An arginine on a loop between two helices, with a second arginine right beside it, marks this site on a LuxR family transcriptional regulator from a Betaproteobacteria bacterium. The binder is an antibody Fv.

The target sequence: MLRRRPQPEAHRRSRRASETETLNAFAATRGLTPAEMGVLTLLLDGKTPKEIAATRGVAISTVRTQLKRLFAKTGTRRQADLVRWALGGS

The starting design: VH: QVQLLESGGKLVKPGGSLRLSCAASGFTDDDGAMIWIRQAPGKGLEWISYIFLTNDKTIYADSLMGRFTISRDNAKNSLYLQMNSLRTEDTAVYYCARERPVYDDDDKIVYTIDHWGQGTLVTVSS VL: DIVMTQSPLSLPVTPGEPASISCRSSQSLLDSNGYNNLEWYLQKPGQSPQLLIYLASNRASGVPDRFSGSGSGTDFTLKISRVEAEDAGVYYCMQNFQIPLTFGGGTKVEIK

In silico complex, binder last:
Amino acid sequence: MLRRRPQPEAHRRSRRASETETLNAFAATRGLTPAEMGVLTLLLDGKTPKEIAATRGVAISTVRTQLKRLFAKTGTRRQADLVRWALGGS
Amino acid sequence: QVQLLESGGKLVKPGGSLRLSCAASGFTDDDGAMIWIRQAPGKGLEWISYIFLTNDKTIYADSLMGRFTISRDNAKNSLYLQMNSLRTEDTAVYYCARERPVYDDDDKIVYTIDHWGQGTLVTVSS
Amino acid sequence: DIVMTQSPLSLPVTPGEPASISCRSSQSLLDSNGYNNLEWYLQKPGQSPQLLIYLASNRASGVPDRFSGSGSGTDFTLKISRVEAEDAGVYYCMQNFQIPLTFGGGTKVEIK
Repeated sequence: MLRRRPQPEAHRRSRRASETETLNAFAATRGLTPAEMGVLTLLLDGKTPKEIAATRGVAISTVRTQLKRLFAKTGTRRQADLVRWALGGS
Repeated sequence: QVQLLESGGKLVKPGGSLRLSCAASGFTDDDGAMIWIRQAPGKGLEWISYIFLTNDKTIYADSLMGRFTISRDNAKNSLYLQMNSLRTEDTAVYYCARERPVYDDDDKIVYTIDHWGQGTLVTVSS
Repeated sequence: DIVMTQSPLSLPVTPGEPASISCRSSQSLLDSNGYNNLEWYLQKPGQSPQLLIYLASNRASGVPDRFSGSGSGTDFTLKISRVEAEDAGVYYCMQNFQIPLTFGGGTKVEIK
């Protein structure tokens, strides 16, 4: 049986998954849908709406709709405010 | 064609209350926000509040200290600003405005104030 | 709160000549995507404000190309290449980076 050693990338991916799960739990308590949480995660990673559409395999119009809903639900209109909201702001 | 018409501005004593109205027409989507902005005589512009058209969530400038409440009546396409405990420094022209998304080349959403009403004057004086 | 400072406060201009208005912010308006969240508005005499420029340099729909915006970070400029009589009014910059939205004190452009 061929034994694999852990890779540094695997440890980083595991930590990112845990952080994403924590954010998703936080966001779900604030009424975000799974689609909106997916968009939020990518936006916090610095993705533009066009990049988010490509990553998620959806039309740009779908991402725009999800972003509008995300902003309305979080009570934000600016990306800087959304980042603060996601990092535990009000 | 988007049109915004404010009304209800008048002379009010300090400590009093007043409700402003904004009649809105010509809006074709619900992804924007309605806002109140004021301009004291001879002064600059001050943002007061938002209401999101999708869910009626509200945001206020901290300087208002809870004295103002924004609301709307979806059936009448009307926006309201309830002002309580008025002070002389609240004297201003109050504008109702529409905030809408503008898309750039990378499809970034920028929310801009693209339509303003004509304003209604509130004077708070003894 | 982000403080917006404009200069000059008053700018008399002869028709056909250029005009330049400065706006400085107390914090950088450059976001993580590389956009400068600065807008310019014109309030003509007796009128409500109208949007001229968004994202520091993009003209809003219907705005003549004699208006141009430039700058980055904390220092921004609005230029009018050849001022016309209808350009008279008070020009405001506004930061669109974060709540509360804040405006500059205004620059009054007078046509002489």

Every structure and change in binding here is computed, not measured in the lab. Binder residues carry HC or LC for the heavy or light chain, numbered sequentially along each; unprefixed residues are the target's.

At the start, HC E99 forms salt bridges with both arginines, R77 and R78. The rest of the third HC loop reaches across R64, K68 and F71, while the third LC loop meets A80, D81 and R84.

Swap in HC Y50K with LC Q98E for the first round, and predicted binding weakens. The tyrosine hydrogen-bonds to R78 and the glutamine to R84. The variant cannot be placed reliably, so repulsion between the new lysine and the arginines is only a guess.

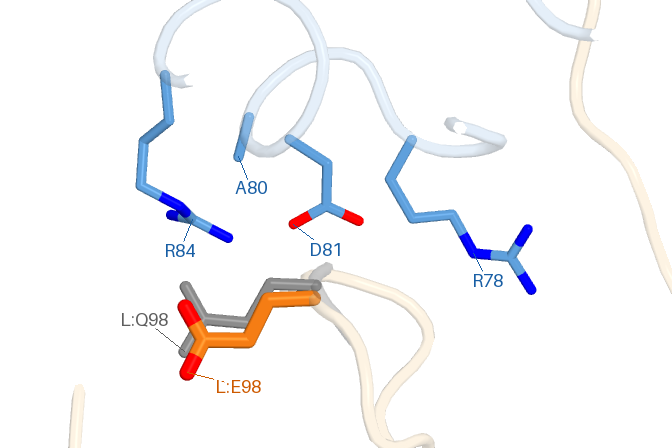
LC Q98E laid onto the earlier pose near D81 and R84, with the old side chain gray, the new one orange and the target blue. Dashes in these pictures mark polar contacts in a single prediction; a bond that most other predictions lack is treated as absent in the text.

For LC N37D/F97Y/Q98R, the predicted result is a setback. Beforehand, LC N37 has no steady contact, LC F97 rests on A80 and LC Q98 bonds to R84. With no trustworthy new pose, the cause stays open, and the starting design stands.

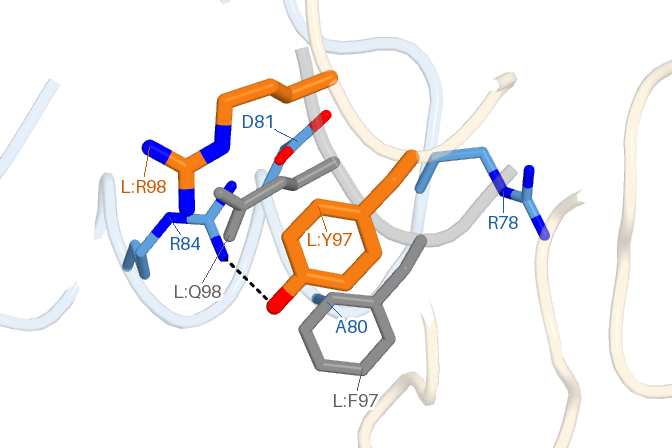
LC Q98R and LC F97Y beside R78, A80, D81 and R84.

Take HC F52Y/K108T with LC Q98R. This helps modelled binding and becomes the working design. HC F52 lies against A72, G75 and R77; the tyrosine covers F71, A72, G75 and T76 and hydrogen-bonds to the backbone of the last two, as suits a hydroxyl facing an exposed loop. HC T108 settles on Q79, where the lysine only grazes P49. LC R98 trades a hydrogen bond to R84 for a salt bridge with D81, though it sits against R84's like charge.

The pose also shifts, bringing HC D106 onto T48 and K50 and breaking the bond from HC Y50 to R78. No single substitution can claim the gain.

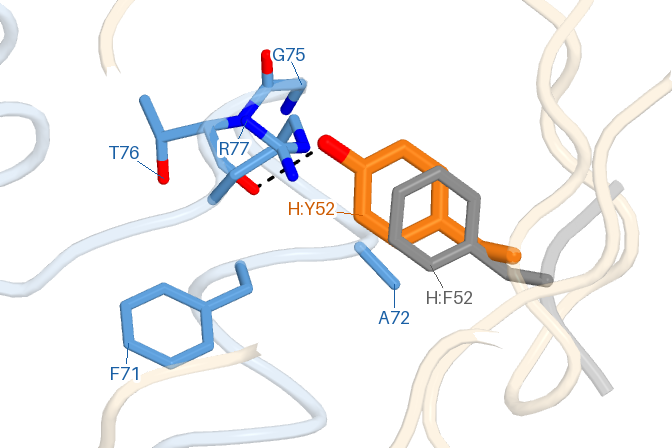
HC F52Y among F71, A72, G75 and T76, with the old binder laid onto the new pose.

Put in HC T54F with LC N33D, and the binder is predicted to be weaker. HC T54 sits on A72, and LC N33 brushes Q79 and A80. A phenyl ring may be too bulky there, but the new arrangement is too uncertain to tell.

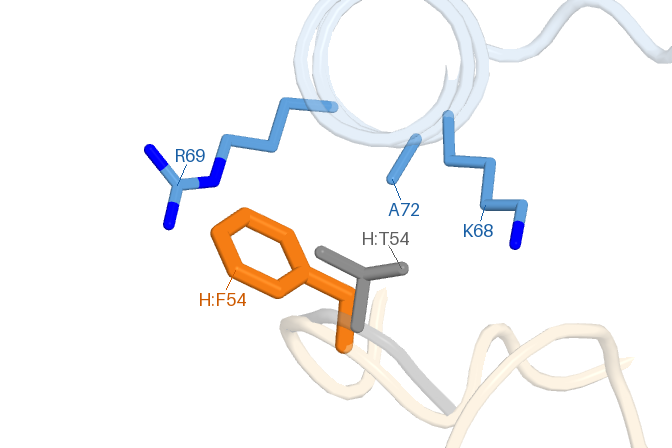
HC T54F near K68, R69 and A72.

The computed verdict on HC Y52S with LC G34E/F97D is a large setback. Serine cannot span the tyrosine's footprint from F71 to T76, a plausible cause, since LC G34 has no steady contact and LC F97 now only skims the target. No dependable pose emerges to check this.

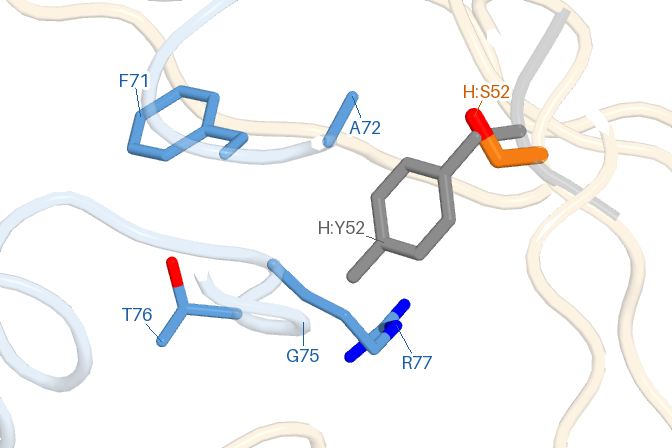
HC Y52S facing F71, A72, G75 and T76.

Consider HC Y103L/D105W/D107F. It badly hurts predicted binding. In the working design, HC Y103 lies on R64 and hydrogen-bonds to K68, the HC D105 backbone bonds to K50, and HC D107 touches I60 and pairs with R64. The variant's placement is unresolved, but hydrophobic replacements probably leave this basic patch short of polar partners.

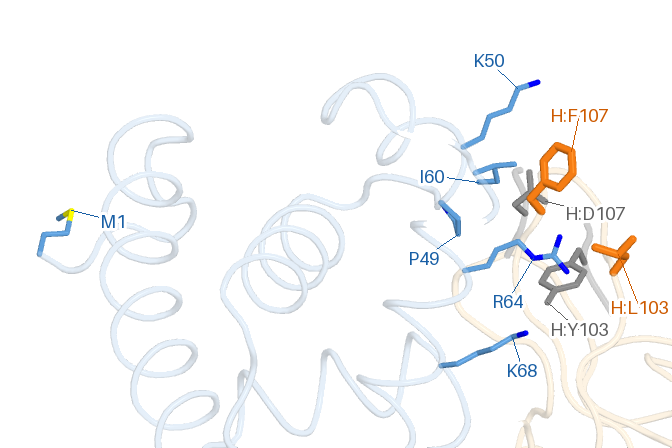
HC D107F and HC Y103L near I60, R64 and K68.

Swap in LC S32N/I99A, and expected binding drops. LC S32 hardly reaches A80, whereas LC I99 leans on R77. Alanine would offer that arginine less surface, though the model yields no firm pose to show it.

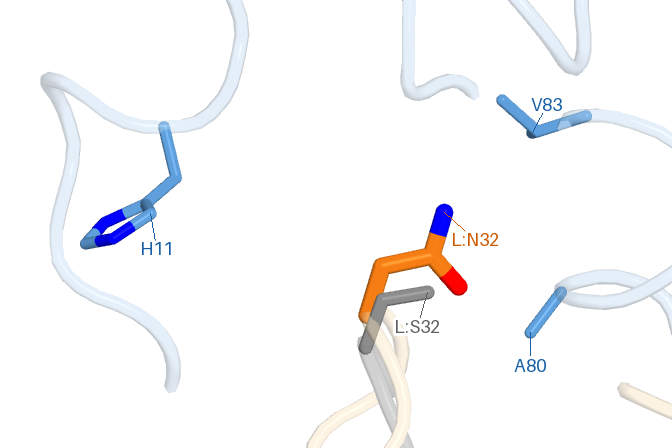
LC S32N near A80 and V83.

HC D107A with LC G34R/Y35L amounts to a large predicted loss. Neither LC position holds a steady contact beforehand, so suspicion falls on removing the aspartate that pairs with R64. Adding arginine against so basic a target could also cost something, and the variant's own contacts are unknown.

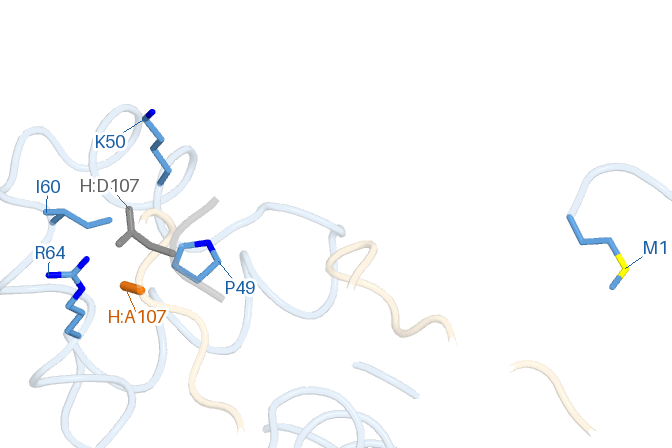
HC D107A beside K50, I60 and R64.

Now take HC Y111E with LC R98T, which hurts modelled binding. The tyrosine lies against F71 and R77 and bonds through its backbone to R78; glutamate merely grazes all three. LC T98 gives up the D81 salt bridge. The two effects are entangled, but an acid near the arginines seems a poor exchange for aromatic packing.

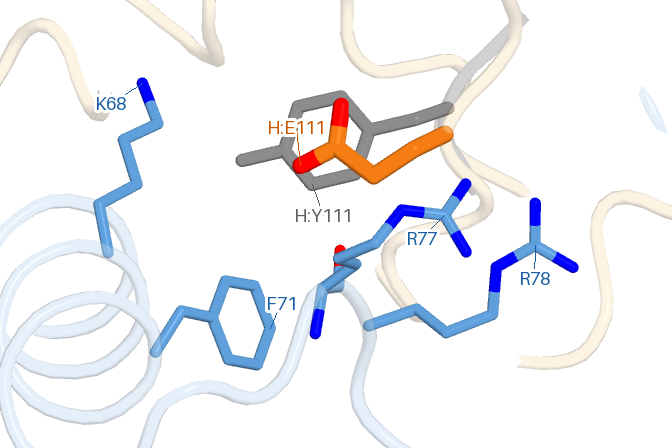
HC Y111E beside F71, R77 and R78.

Introduce HC Y103N/D104N/V110N, and the binder comes out far weaker in prediction. HC D104 has no steady partner and HC V110 just reaches R78, so the tyrosine's hold on R64 and K68 is the most evident thing at stake. Lost negative charge may contribute too; no reliable structure separates these explanations.

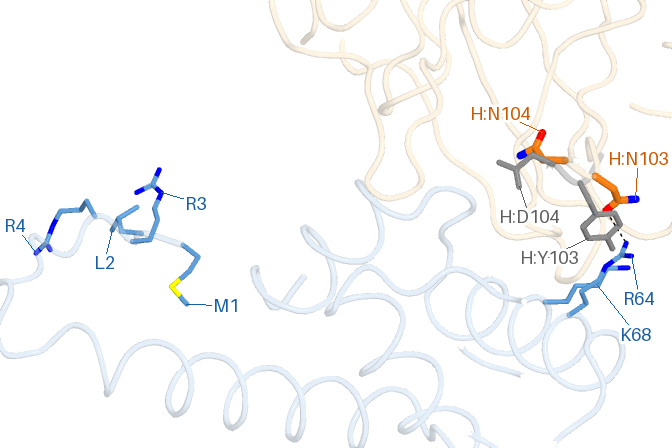
HC Y103N and HC D104N with R64, K68 and the target's N-terminal residues.

The prediction for HC V110L with LC N96S/F97Y is an improvement, and all three are carried forward. They converge on R78. The longer leucine packs against it, where valine only brushes it. LC S96 keeps a backbone bond to R78, adds a side-chain bond to it, and now holds R77 through its backbone. LC Y97 rests on R78 and D81, which the phenylalanine only skims. Together they appear to suit arginine's two halves, an aliphatic stem and a polar tip.

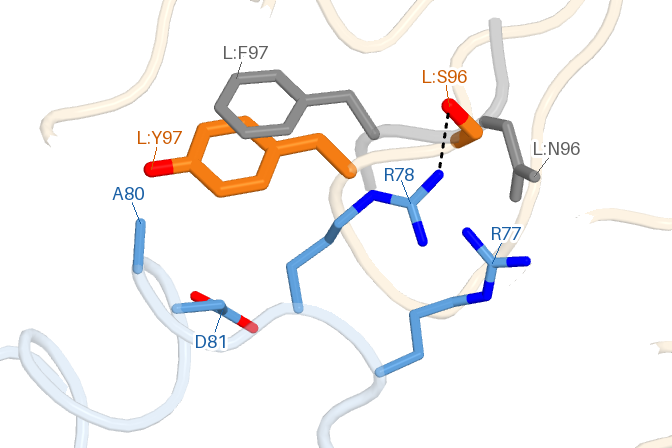
LC F97Y and LC N96S around R77, R78 and D81.

Let's look at HC Y103F/I109V with LC R98M. It sharply reduces computed binding. Phenylalanine lacks the hydroxyl for bonding to K68, valine shortens a side chain nestled against L67, K68 and F71, and methionine cannot form the D81 salt bridge. These small losses may add up, although the variant has no clear pose.

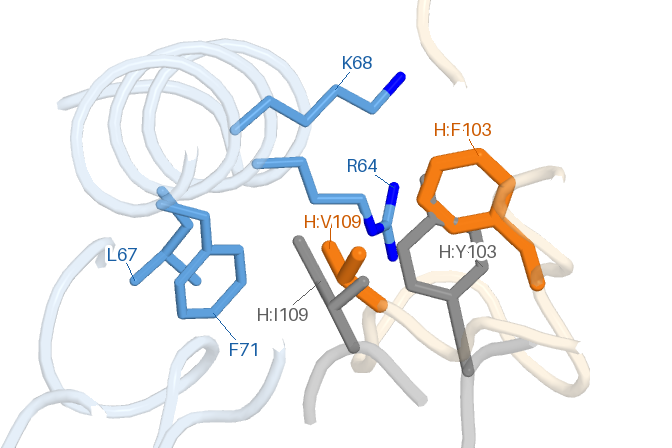
HC I109V and HC Y103F along R64, L67, K68 and F71.

With HC Y103E/D106W in place, predicted binding is far weaker. HC Y103 engages R64 and K68, while HC D106 sits on T48 and pairs backbone to backbone with K50. The new geometry is undetermined; glutamate may fail to replace the ring, or tryptophan may crowd that close backbone approach.

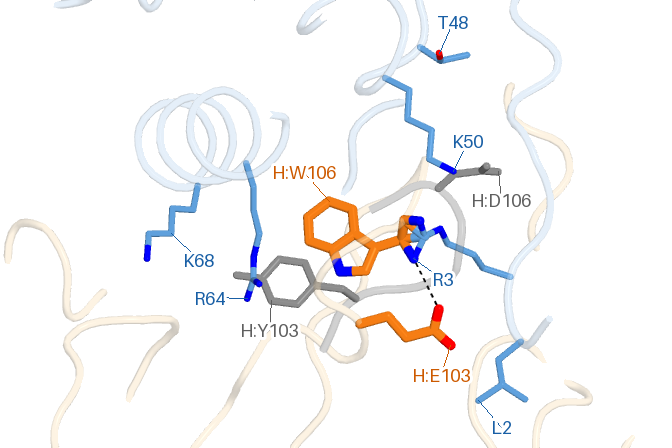
HC D106W and HC Y103E near T48, K50, R64 and K68.

HC I59V with LC S96G/I99R adds up to a major setback in the model. Valine falls short of G75, and glycine keeps the bond to R77 but loses those to R78. LC R99 abandons the isoleucine's packing on R77, perhaps repelled by it. LC Y97 also comes away from R78 and D81, so the grip loosens around both arginines.

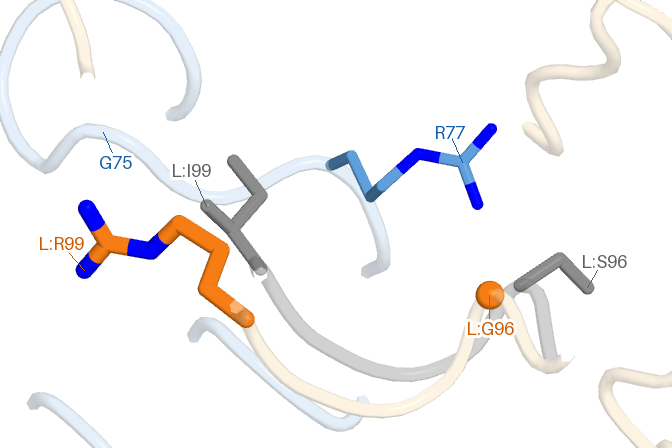
LC S96G and LC I99R near G75 and R77, with the old binder laid onto the new pose.

Turn to HC Y52Q with LC N33D/N37Q, which greatly harms predicted binding. HC Q52 only skims the surface the tyrosine covers and loses its bond to the T76 backbone. LC D33 drops the bond to the A80 backbone, and LC Q37 still touches R78 but lacks the hydrogen bond that the asparagine now makes. HC Y111 loses its backbone bonds to both arginines, suggesting that the disturbance spreads.

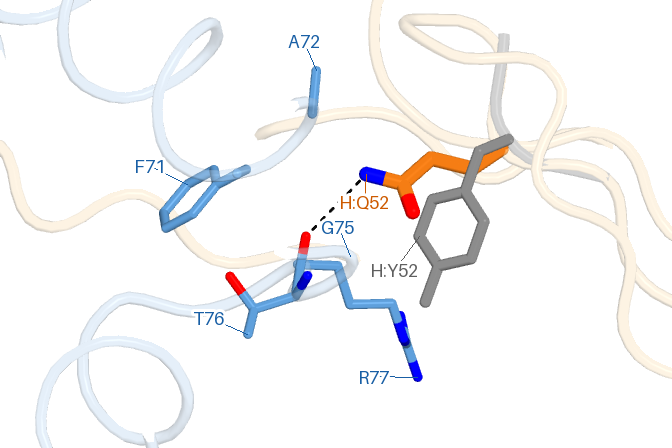
HC Y52Q by F71, A72, T76 and R77, with the old binder laid onto the new pose.

Swap in HC E99D/D105S, and the binder is predicted to be stronger, so both join the working design. The shorter acid keeps the R77 salt bridge, and serine keeps the backbone bond to K50. Elsewhere LC N33 loses its bond to A80. The contacts do not explain this gain.

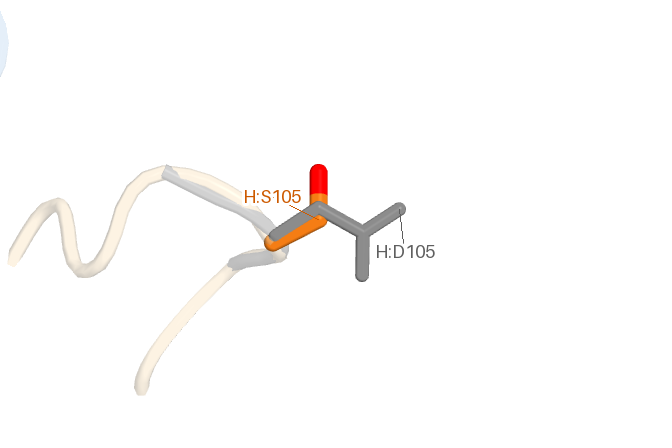
HC D105S, with no target residue near enough to draw.

LC Y97L/R98Q computes as a neutral change, and the working design stays. Leucine gives up most of the tyrosine's packing on R78, A80 and D81. Glutamine exchanges the D81 salt bridge for a hydrogen bond to R84, and relief from the neighbouring like charge may offset the losses.

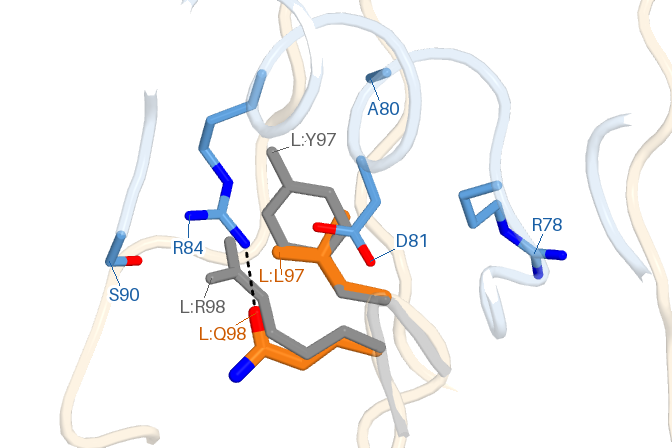
LC Y97L and LC R98Q beside R78, A80, D81 and R84.

Consider HC D99G/Y111W with LC Y97E. It severely hurts expected binding. Glycine removes the salt bridge to R77, tryptophan enlarges a ring fitted against F71 and R77, and glutamate replaces a tyrosine lying on acidic D81. Any could be responsible, and no credible pose distinguishes them.

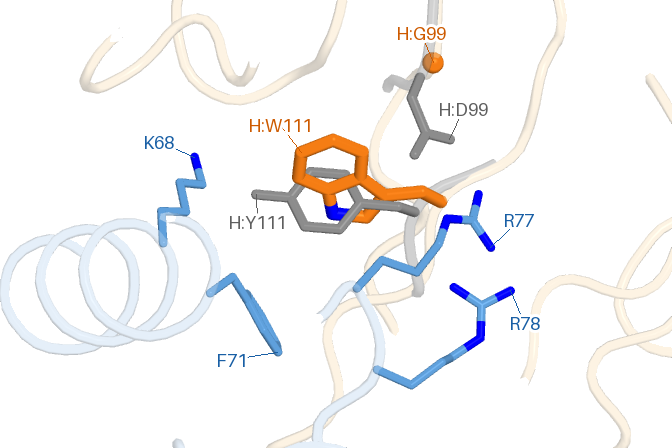
HC Y111W and HC D99G laid onto the earlier pose near F71, R77 and R78.

The best design carries HC F52Y/E99D/D105S/K108T/V110L and LC N96S/F97Y/Q98R. It is predicted to bind far better than the start, with a confidently modelled interface.

Its sequence: VH: QVQLLESGGKLVKPGGSLRLSCAASGFTDDDGAMIWIRQAPGKGLEWISYIYLTNDKTIYADSLMGRFTISRDNAKNSLYLQMNSLRTEDTAVYYCARDRPVYDSDDTILYTIDHWGQGTLVTVSS VL: DIVMTQSPLSLPVTPGEPASISCRSSQSLLDSNGYNNLEWYLQKPGQSPQLLIYLASNRASGVPDRFSGSGSGTDFTLKISRVEAEDAGVYYCMQSYRIPLTFGGGTKVEIK

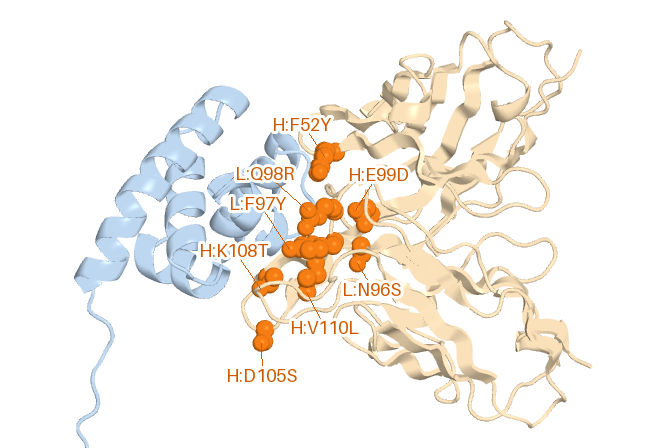
The whole final complex, with the target pale blue, the binder pale orange and side chains that differ from the start as orange spheres.

The predictions favor a binder that encloses R77 and R78, with an acid at HC 99, packing from HC L110, HC Y111 and LC I99, and short hydrogen-bonding side chains at LC 37 and LC 96. They favor tyrosine at HC 52 against the stretch from F71 to T76. Along the basic helix they favor tyrosine at HC 103, aspartate at HC 107 and isoleucine at HC 109. LC 97 and LC 98 allow some latitude, at least when changed together.

Because the substitutions come in groups, these preferences are inferences. The predictions argue against trading the HC contact tyrosines for smaller or acidic residues, putting hydrophobic side chains in place of the third HC loop's aspartates, and bringing positive charge up to R77 and R78.